How does a protein grip a surface that mixes acidic side chains, nonpolar groups and exposed backbone? Burying nonpolar groups is favorable, but each polar group removed from water needs a new partner. This is the problem posed by a site on the halobacterial output domain-containing protein from Halobaculum.

The target sequence, possibly one domain of that protein: MSEAVWCGDTEPCVEIVSAVSEATGLPSTRLPPLQRSVDVDALEALVSGDASSSLRIEFEYAGVVVSVGRDGVIALDSVDE

The starting binder, a nanobody numbered sequentially along its chain: QVQLQESGGGLVQPGGSLRLSCAASGFTSSILTYGWFRQAPGKEREFVAASTASGRRTNYADSVKGRFTISTDNAKNTVYLQMNSLNSGDTAVYYCAAARNYLFKPYLEELYDYWGQGTQVTVSS

Computed backbone of the complex, before any changes:
């Protein structure tokens, strides 16, 4: 319910939780806090700049491999894809 | 492998309303984000609105907030753009776009994998 409180109310964090919620079929209230899987402040700092498009950060969250880049893309790794 | 086809464009009076549709076909299960963009004569294409395929997250350009509404119908693989309170600044070719990823910068057109041919919207004074 209070996703923004767990994520610090930032676009990448909120969008990541939302994307994983959709991919897993679980409501965001059933997902673990993102900060258990990644340092949210560090993630925000790394993806918010306009630096090299080659920078991507990959981590596991709620049983899904999450990849985010400065390009604005959130990619989720599914074994069936 | 995904085709997008816009419809619903036309001529409308200032203050009027119009609803655009974009039907997706092909490997539509791969689509995670829909977007609408527009291009007026002599201008660069600009972002209008975006929605996740589920409809749970939406984003709008400031110039259309409160007047335009994006929505999705997953049973028909269709995204809509309801346009109300139209003015001459809304005259443009409107393009439907789709991406195979979730986006936290949905206003960047380079992130969209598939594009429709466009539909003309003309607001005559």
């Amino acid at each position: 319910m209070s996703e923004a409180v767990w994520c610090g109310d930032t676009e990448p964090c909120v969008e990541i939780v939302s994307a994983v919620s959709e991919a897993t079929g679980l409501p965001s209230t059933r997902l673990p806090p993102l900060q258990r899987s990644v340092d949210v402040d560090a993630l925000e700092a790394l993806v918010s700049g306009d630096a090299s498009s080659s920078l991507r950060i990959e981590f596991e969250y709620a049983g899904v491999v999450v990849s985010v880049g400065r390009d604005g893309v959130i990619a989720l790794d599914s074994v069936d894809e | 492998q995904v085709q997008l086809q816009e419809s619903g464009g036309g001529l409308v009076q200032p203050g009027g309303s119009l609803r655009l549709s974009c039907a997706a076909s092909g490997f539509t299960s791969s689509i995670l984000t829909y977007g609408w963009f527009r291009q007026a004569p002599g201008k660069e294409r600009e972002f209008v609105a975006a929605s996740t395929a589920s409809g749970r997250r939406t984003n709008y350009a400031d110039s259309v907030k409160g007047r335009f509404t994006i929505s999705t119908d997953n049973a028909k693989n269709t995204v809509y753009l309801q346009m109300n309170s139209l003015n001459s600044g809304d005259t443009a070719v409107y393009y439907c776009a789709a991406a195979r990823n979730y986006l936290f910068k949905p206003y960047l057109e380079e992130l969209y994998d598939y594009w429709g041919q466009g539909t003309q919207v003309t607001v005559s004074s």

All structures and binding effects described here are computed, and none has been measured.

At the start, the binder's CDR2 loop lies against a target helix, while CDR3 pairs its backbone with target Gly72 and Ile74. Each mutant is made from, and compared with, the current lead, initially this design. Replacements are always in the binder.

We begin with Phe104Leu. The phenylalanine nestles among target Pro12, Glu15, Val47, Gly72 and Ile74, with a backbone hydrogen bond to Gly72. Should the binder carry leucine, its predicted affinity will fall. No reliable bound structure emerges, but the smaller side chain probably fills this pocket less well.

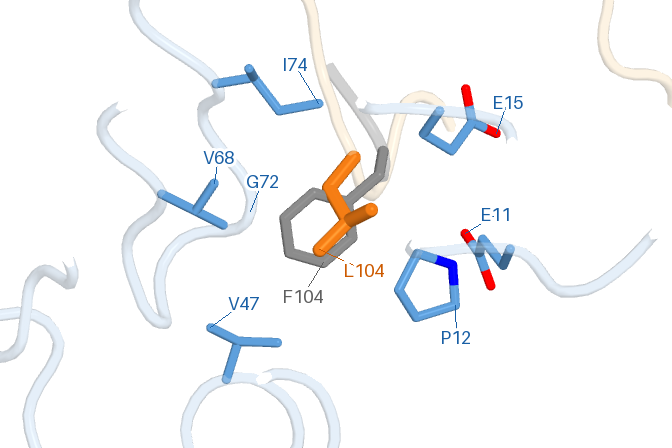
Phe104Leu, with the old side chain gray, the new one orange, and target residues including Pro12, Val47 and Ile74 blue. Here and below, any dashes link polar atoms that lie close in one sampled model; the description keeps to bonds found in a majority of the models.

Phe104Pro puts proline in the same pocket. Computed affinity, with the current lead as reference, decreases sharply. The new contacts are uncertain, though proline lacks both an aromatic ring and an amide hydrogen, and could upset packing and backbone pairing together.

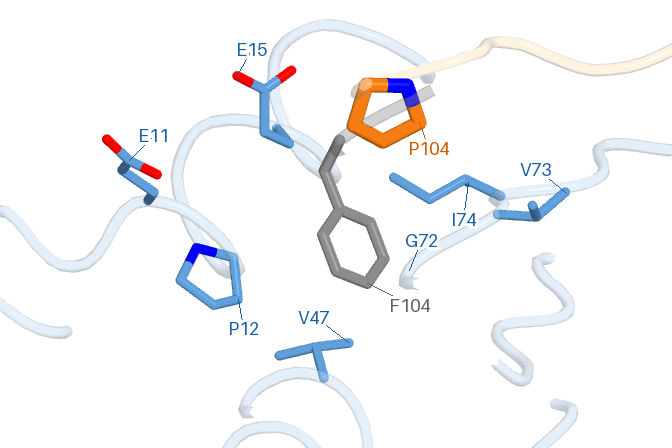
Phe104Pro beside target Pro12, Gly72 and Ile74.

Leu103Val/Phe104Asn changes the pocket residue and its neighbor, which rests on target Val73. This mutant is predicted to bind far less avidly than the current lead. It has no dependable placement. A polar amide may suit the largely nonpolar pocket poorly, but the replacements cannot be judged separately.

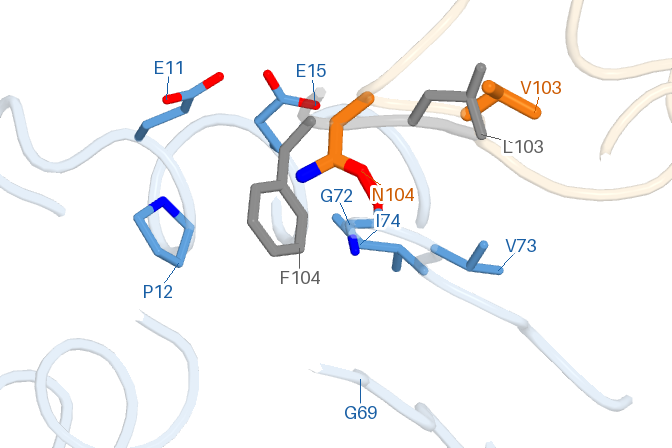
Leu103Val/Phe104Asn near target Pro12, Val73 and Ile74.

Lys105Tyr replaces a lysine that lies against target Gly72 and hydrogen-bonds to the backbone of Arg70. Here tyrosine greatly lowers modelled binding. Its position is unresolved; presumably a rigid, neutral ring cannot reach backbone oxygens as a flexible cation does.

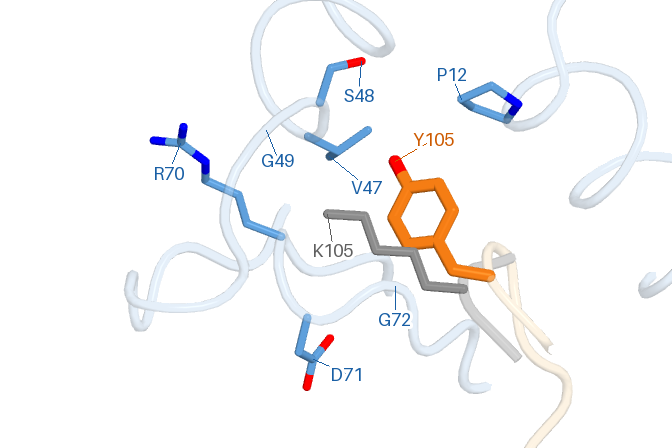
Lys105Tyr with target Val47, Arg70 and Gly72.

Lys105Glu reverses the charge at that contact with target Arg70. With glutamate, the binder appears in the prediction to bind less tightly. No trustworthy complex is available, but a carboxylate cannot donate a hydrogen bond to a carbonyl, and target Asp71 might repel it.

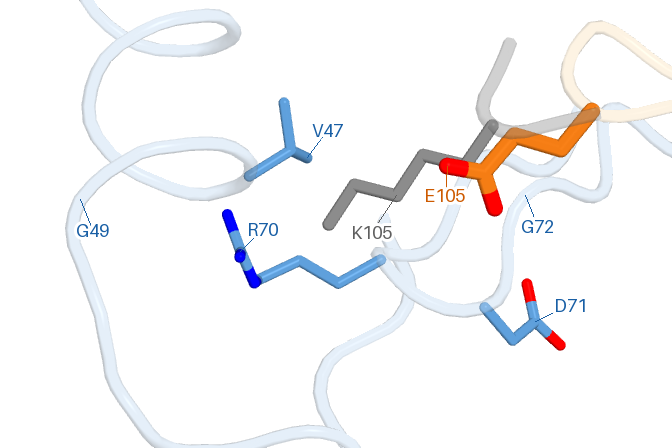
Lys105Glu near target Arg70, Asp71 and Gly72.

Arg56Val/Lys105Tyr removes the same lysine and an arginine that hydrogen-bonds to target Ser21 and leans on Glu22. Should the binder carry both, its expected affinity will fall steeply. The binding geometry is unclear, and since Lys105Tyr alone is very costly, we learn little about valine.

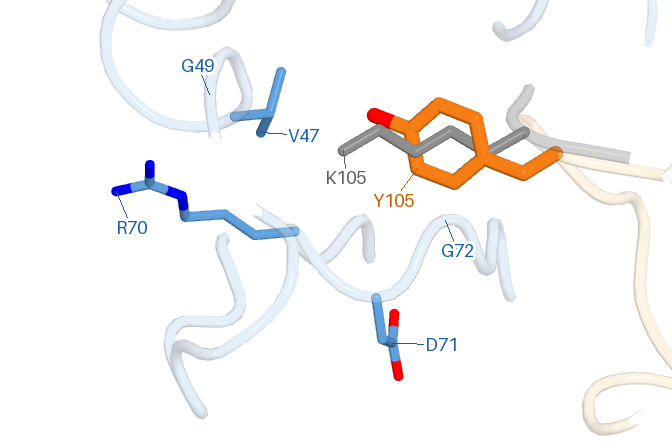
The Lys105Tyr replacement of this pair, beside target Gly49, Arg70 and Gly72.

Leu103Arg introduces charge where leucine touches target Val73. Predicted affinity following this replacement decreases greatly. Without a credible bound structure, we can only infer that guanidinium is a poor partner for the nonpolar valine.

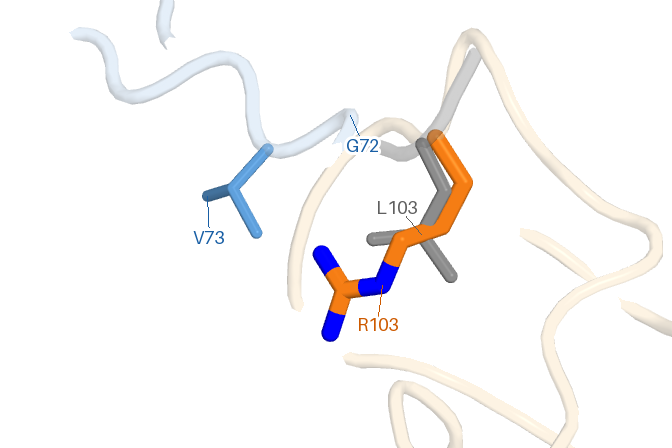
Leu103Arg with target Gly72 and Val73.

Tyr102Glu replaces a residue that covers target Ala19, Glu22 and Leu76 and pairs its backbone with Ile74. The mutant is expected to bind far less avidly than the current lead. Its contacts cannot be assigned, but it plausibly loses ring packing while bringing like charge toward target Glu22.

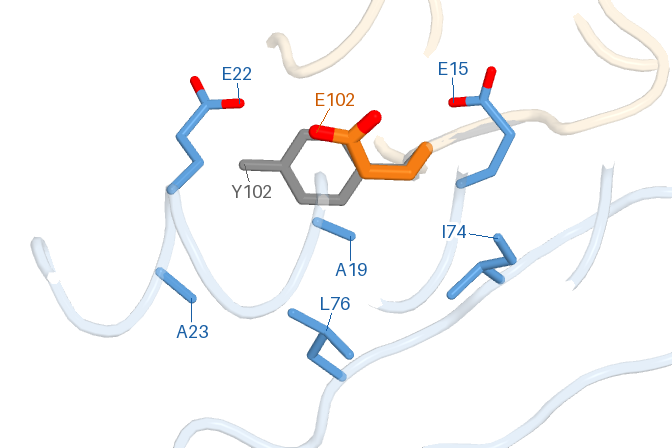
Tyr102Glu among target Ala19, Glu22 and Leu76.

Asn101Ile changes another residue lying against target Val73. Here isoleucine strongly lowers computed binding. No convincing arrangement results, and the original contact does not explain the loss.

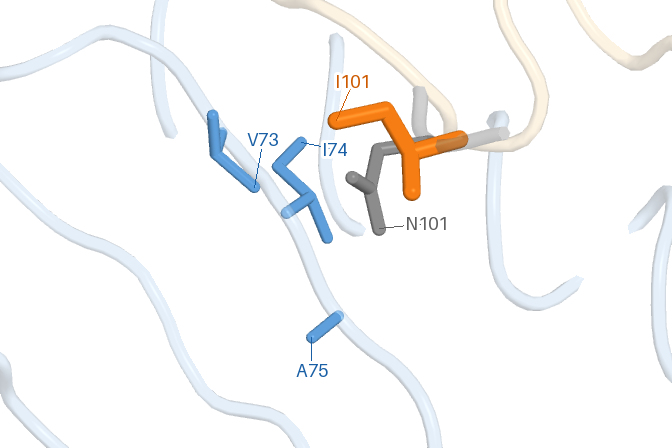
Asn101Ile beside target Val73, Ile74 and Ala75.

Pro106Tyr replaces a proline with no persistent target contact. With tyrosine, the binder is predicted to bind much more tightly, and this mutant becomes the current lead. Tyr106 and binder Arg57 now both press against target Glu15, while binder Arg56 and Lys105 gain hydrogen bonds to the backbones of target Ser21 and Val47, respectively. The ring probably extends the interface, and losing proline may let the loop settle.

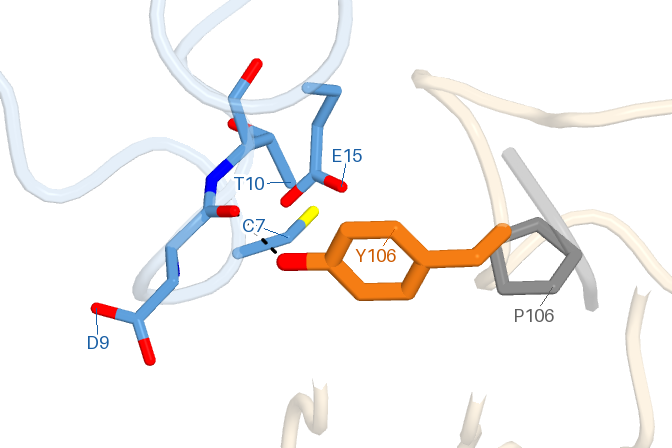
Pro106Tyr near target Cys7, Thr10 and Glu15.

Leu103His exchanges the leucine on target Val73 for an imidazole. Should the binder carry it, modelled affinity will fall sharply. The complex is poorly defined, but as with arginine, added polarity seems unwelcome here.

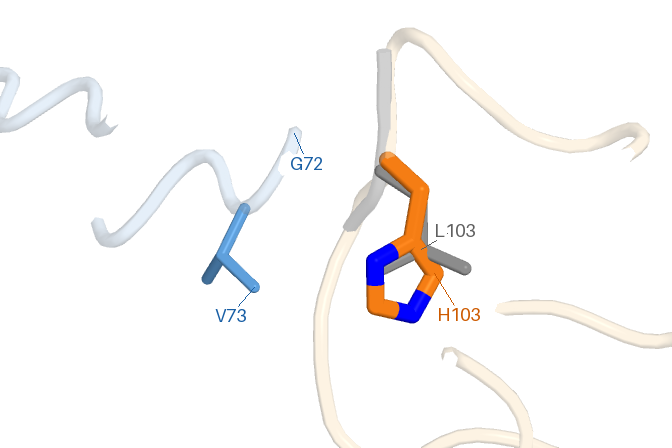
Leu103His with target Gly72 and Val73.

Leu111Val shortens a side chain that, in the current lead, touches target Asp71 and Gly72. Predicted affinity is roughly maintained, and the lead stays unchanged. Valine touches target Val73 instead, and binder Arg56 loses its bond to the target Ser21 backbone. One peripheral contact apparently substitutes for another.

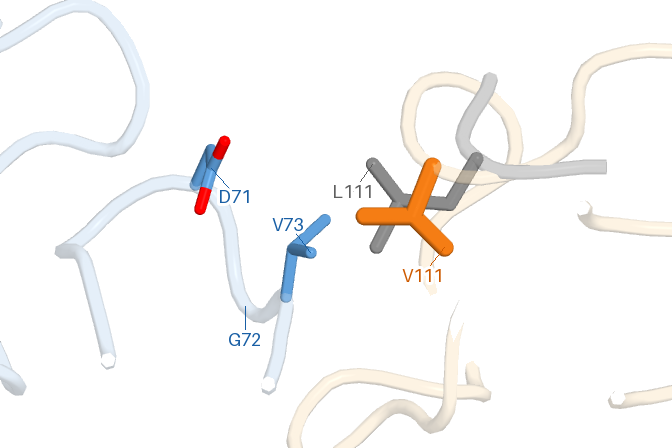
Leu111Val beside target Asp71, Gly72 and Val73.

Leu103Met/Phe104His alters the contact with target Val73 and the pocket ring, which in this lead also reaches target Val68 and Gly69. The mutant is predicted to bind far less avidly. Neither new side chain can be located reliably. Histidine may be too small and polar, although methionine could share the blame.

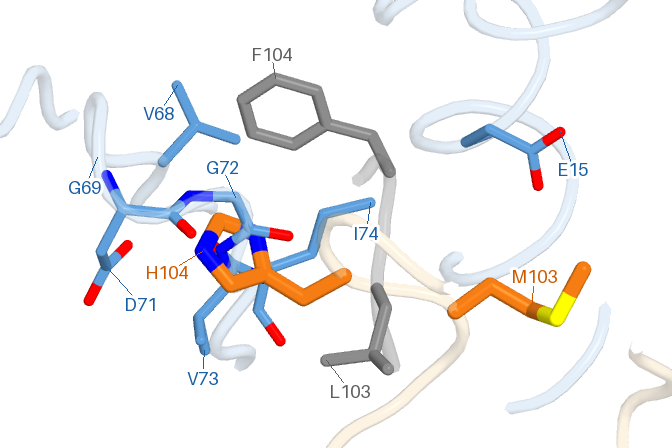
Leu103Met/Phe104His overlaid on the earlier design's bound position, near target Val68, Val73 and Ile74.

Tyr107Gly removes a side chain that makes no lasting contact with the target. Here the replacement lowers predicted binding. Glycine makes none either, but binder Tyr106 leaves target Glu15, and binder Lys105 loses a backbone pairing with target Gly72. Tyr107 may therefore support the loop's shape, which flexible glycine would loosen.

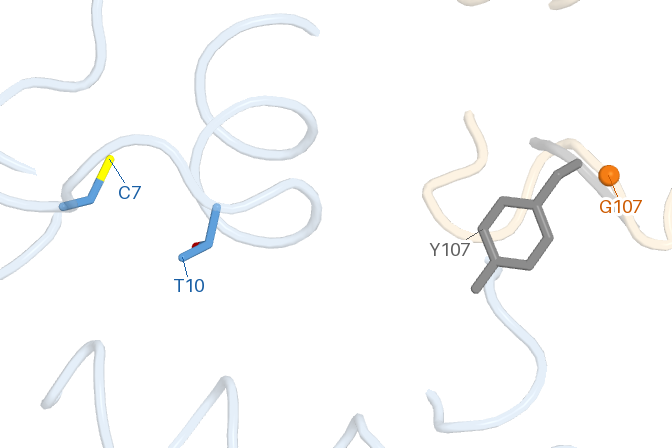
Tyr107Gly with target Cys7 and Thr10.

Ser54Lys/Phe104Trp changes a serine hydrogen-bonded to target Glu22 and enlarges the ring in the pocket. With both, the modelled binder appears to bind more tightly, and they join Tyr106 in the current lead. Trp104 keeps most of the pocket contacts and adds a hydrogen bond to the backbone of target Gly69. Lys54 rests on target Glu22, which accepts hydrogen bonds from the backbones of binder Ala53, Lys54 and Gly55.

In exchange, binder Arg56 loses a salt bridge to target Glu22 and trades its bond to the Ser21 backbone for packing, while binder Lys105 releases target Val47. The indole's hydrogen bond and the rearranged CDR2 are both plausible sources of the gain, and neither is isolated.

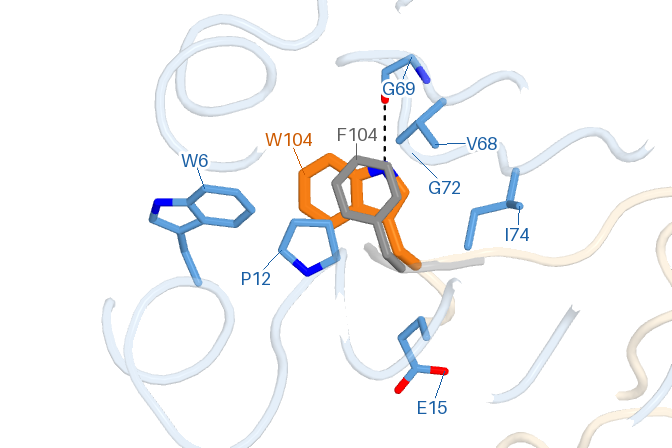
Phe104Trp among target Pro12, Val68, Gly69 and Ile74.

Lys105Arg replaces the lysine that bonds to the backbones of target Arg70 and Gly72. This mutant is expected to bind more avidly than the current lead, and takes its place. Arginine keeps those contacts, adds hydrogen bonds to the backbones of target Ser48 and Gly49, and lies against Ala51. Its broad guanidinium probably bridges carbonyls that lysine, tyrosine and glutamate cannot.

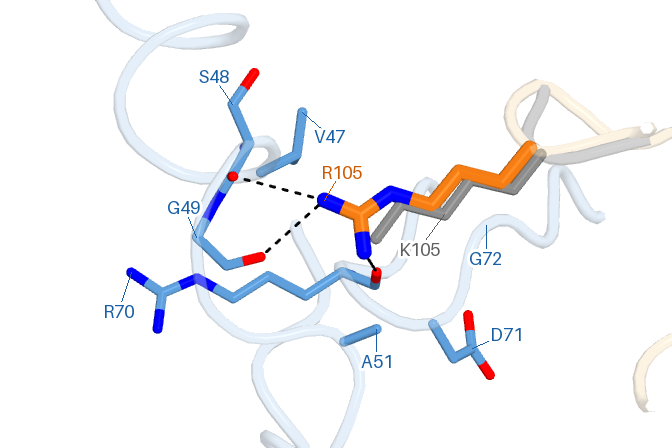
Lys105Arg with target Ser48, Gly49, Ala51 and Arg70.

Tyr102Leu/Leu108His replaces the ring covering target Ala19, Glu22 and Leu76, and a leucine that just grazes target Asp71. Here the pair greatly lowers computed binding. Leu102 retains backbone pairing with target Ile74 but packs against Ala19 alone, and His108 finds no stable partner. Binder Lys54 gains a bond to the target Glu22 backbone, and binder Arg105 shifts from target Ser48 to Val47. Lost ring packing is a likely cause, though histidine may contribute.

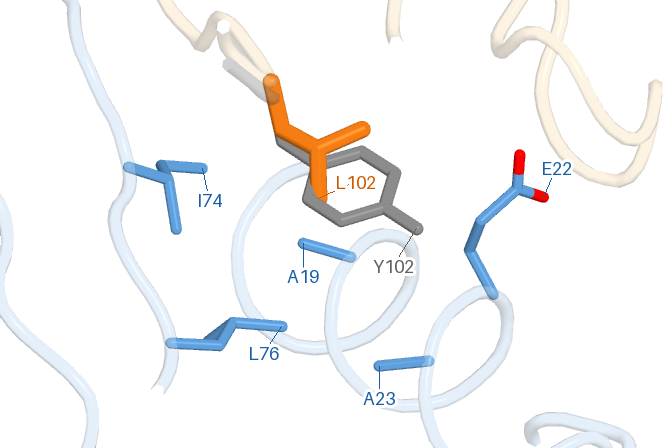
Tyr102Leu near target Ala19, Glu22 and Leu76.

Tyr102Trp/Leu103Glu enlarges that same ring and puts an acid where leucine meets target Val73. With these, the binder is predicted to bind far less tightly. No clear binding mode emerges. Charge against valine would fit the earlier results at position 103, but tryptophan's own effect is unknown.

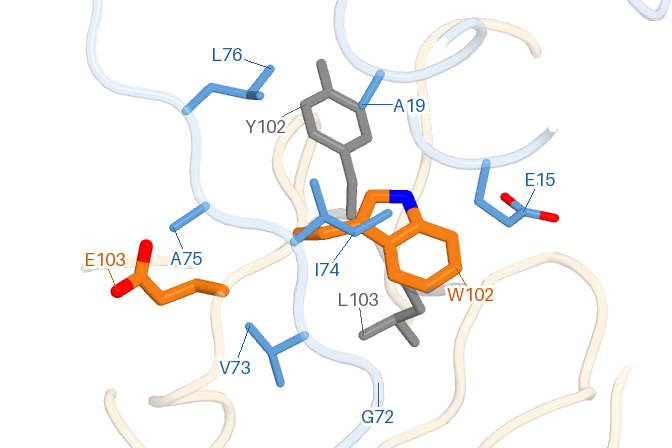
Tyr102Trp/Leu103Glu beside target Ala19, Val73 and Leu76.

The best design overall is Ser54Lys/Phe104Trp/Lys105Arg/Pro106Tyr, with a confidently modelled interface and far better predicted binding than the start.

Its sequence: QVQLQESGGGLVQPGGSLRLSCAASGFTSSILTYGWFRQAPGKEREFVAASTAKGRRTNYADSVKGRFTISTDNAKNTVYLQMNSLNSGDTAVYYCAAARNYLWRYYLEELYDYWGQGTQVTVSS

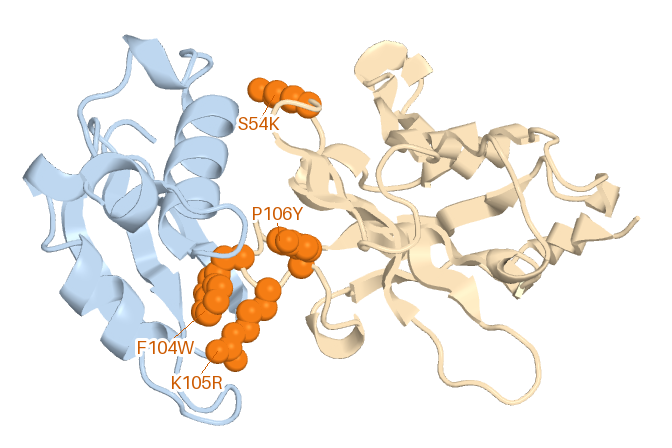
The final complex, with the target pale blue, the binder pale orange and the side chains that differ from the start as orange spheres.

What, then, does this target want? The predictions favor a CDR3 that pairs its backbone with target Gly72 and Ile74 and presents large side chains around that pairing: tyrosine at binder position 102 over the helix, leucine at 103 against target Val73, phenylalanine or tryptophan at 104 in the pocket, arginine at 105 among backbone carbonyls, and tyrosine at 106 on target Glu15. In the favored design, CDR2 satisfies the helix's acids, with binder residues 52 to 54 and 56 hydrogen-bonding to target Glu22, and binder Arg57 and Asn59 engaging target Glu15.

The predictions also favor keeping binder Asn101 and Tyr107, while position 111 accepts leucine or valine. They argue against an acid at 102, polar or charged groups at 103, smaller residues at 104, and tyrosine or glutamate at 105.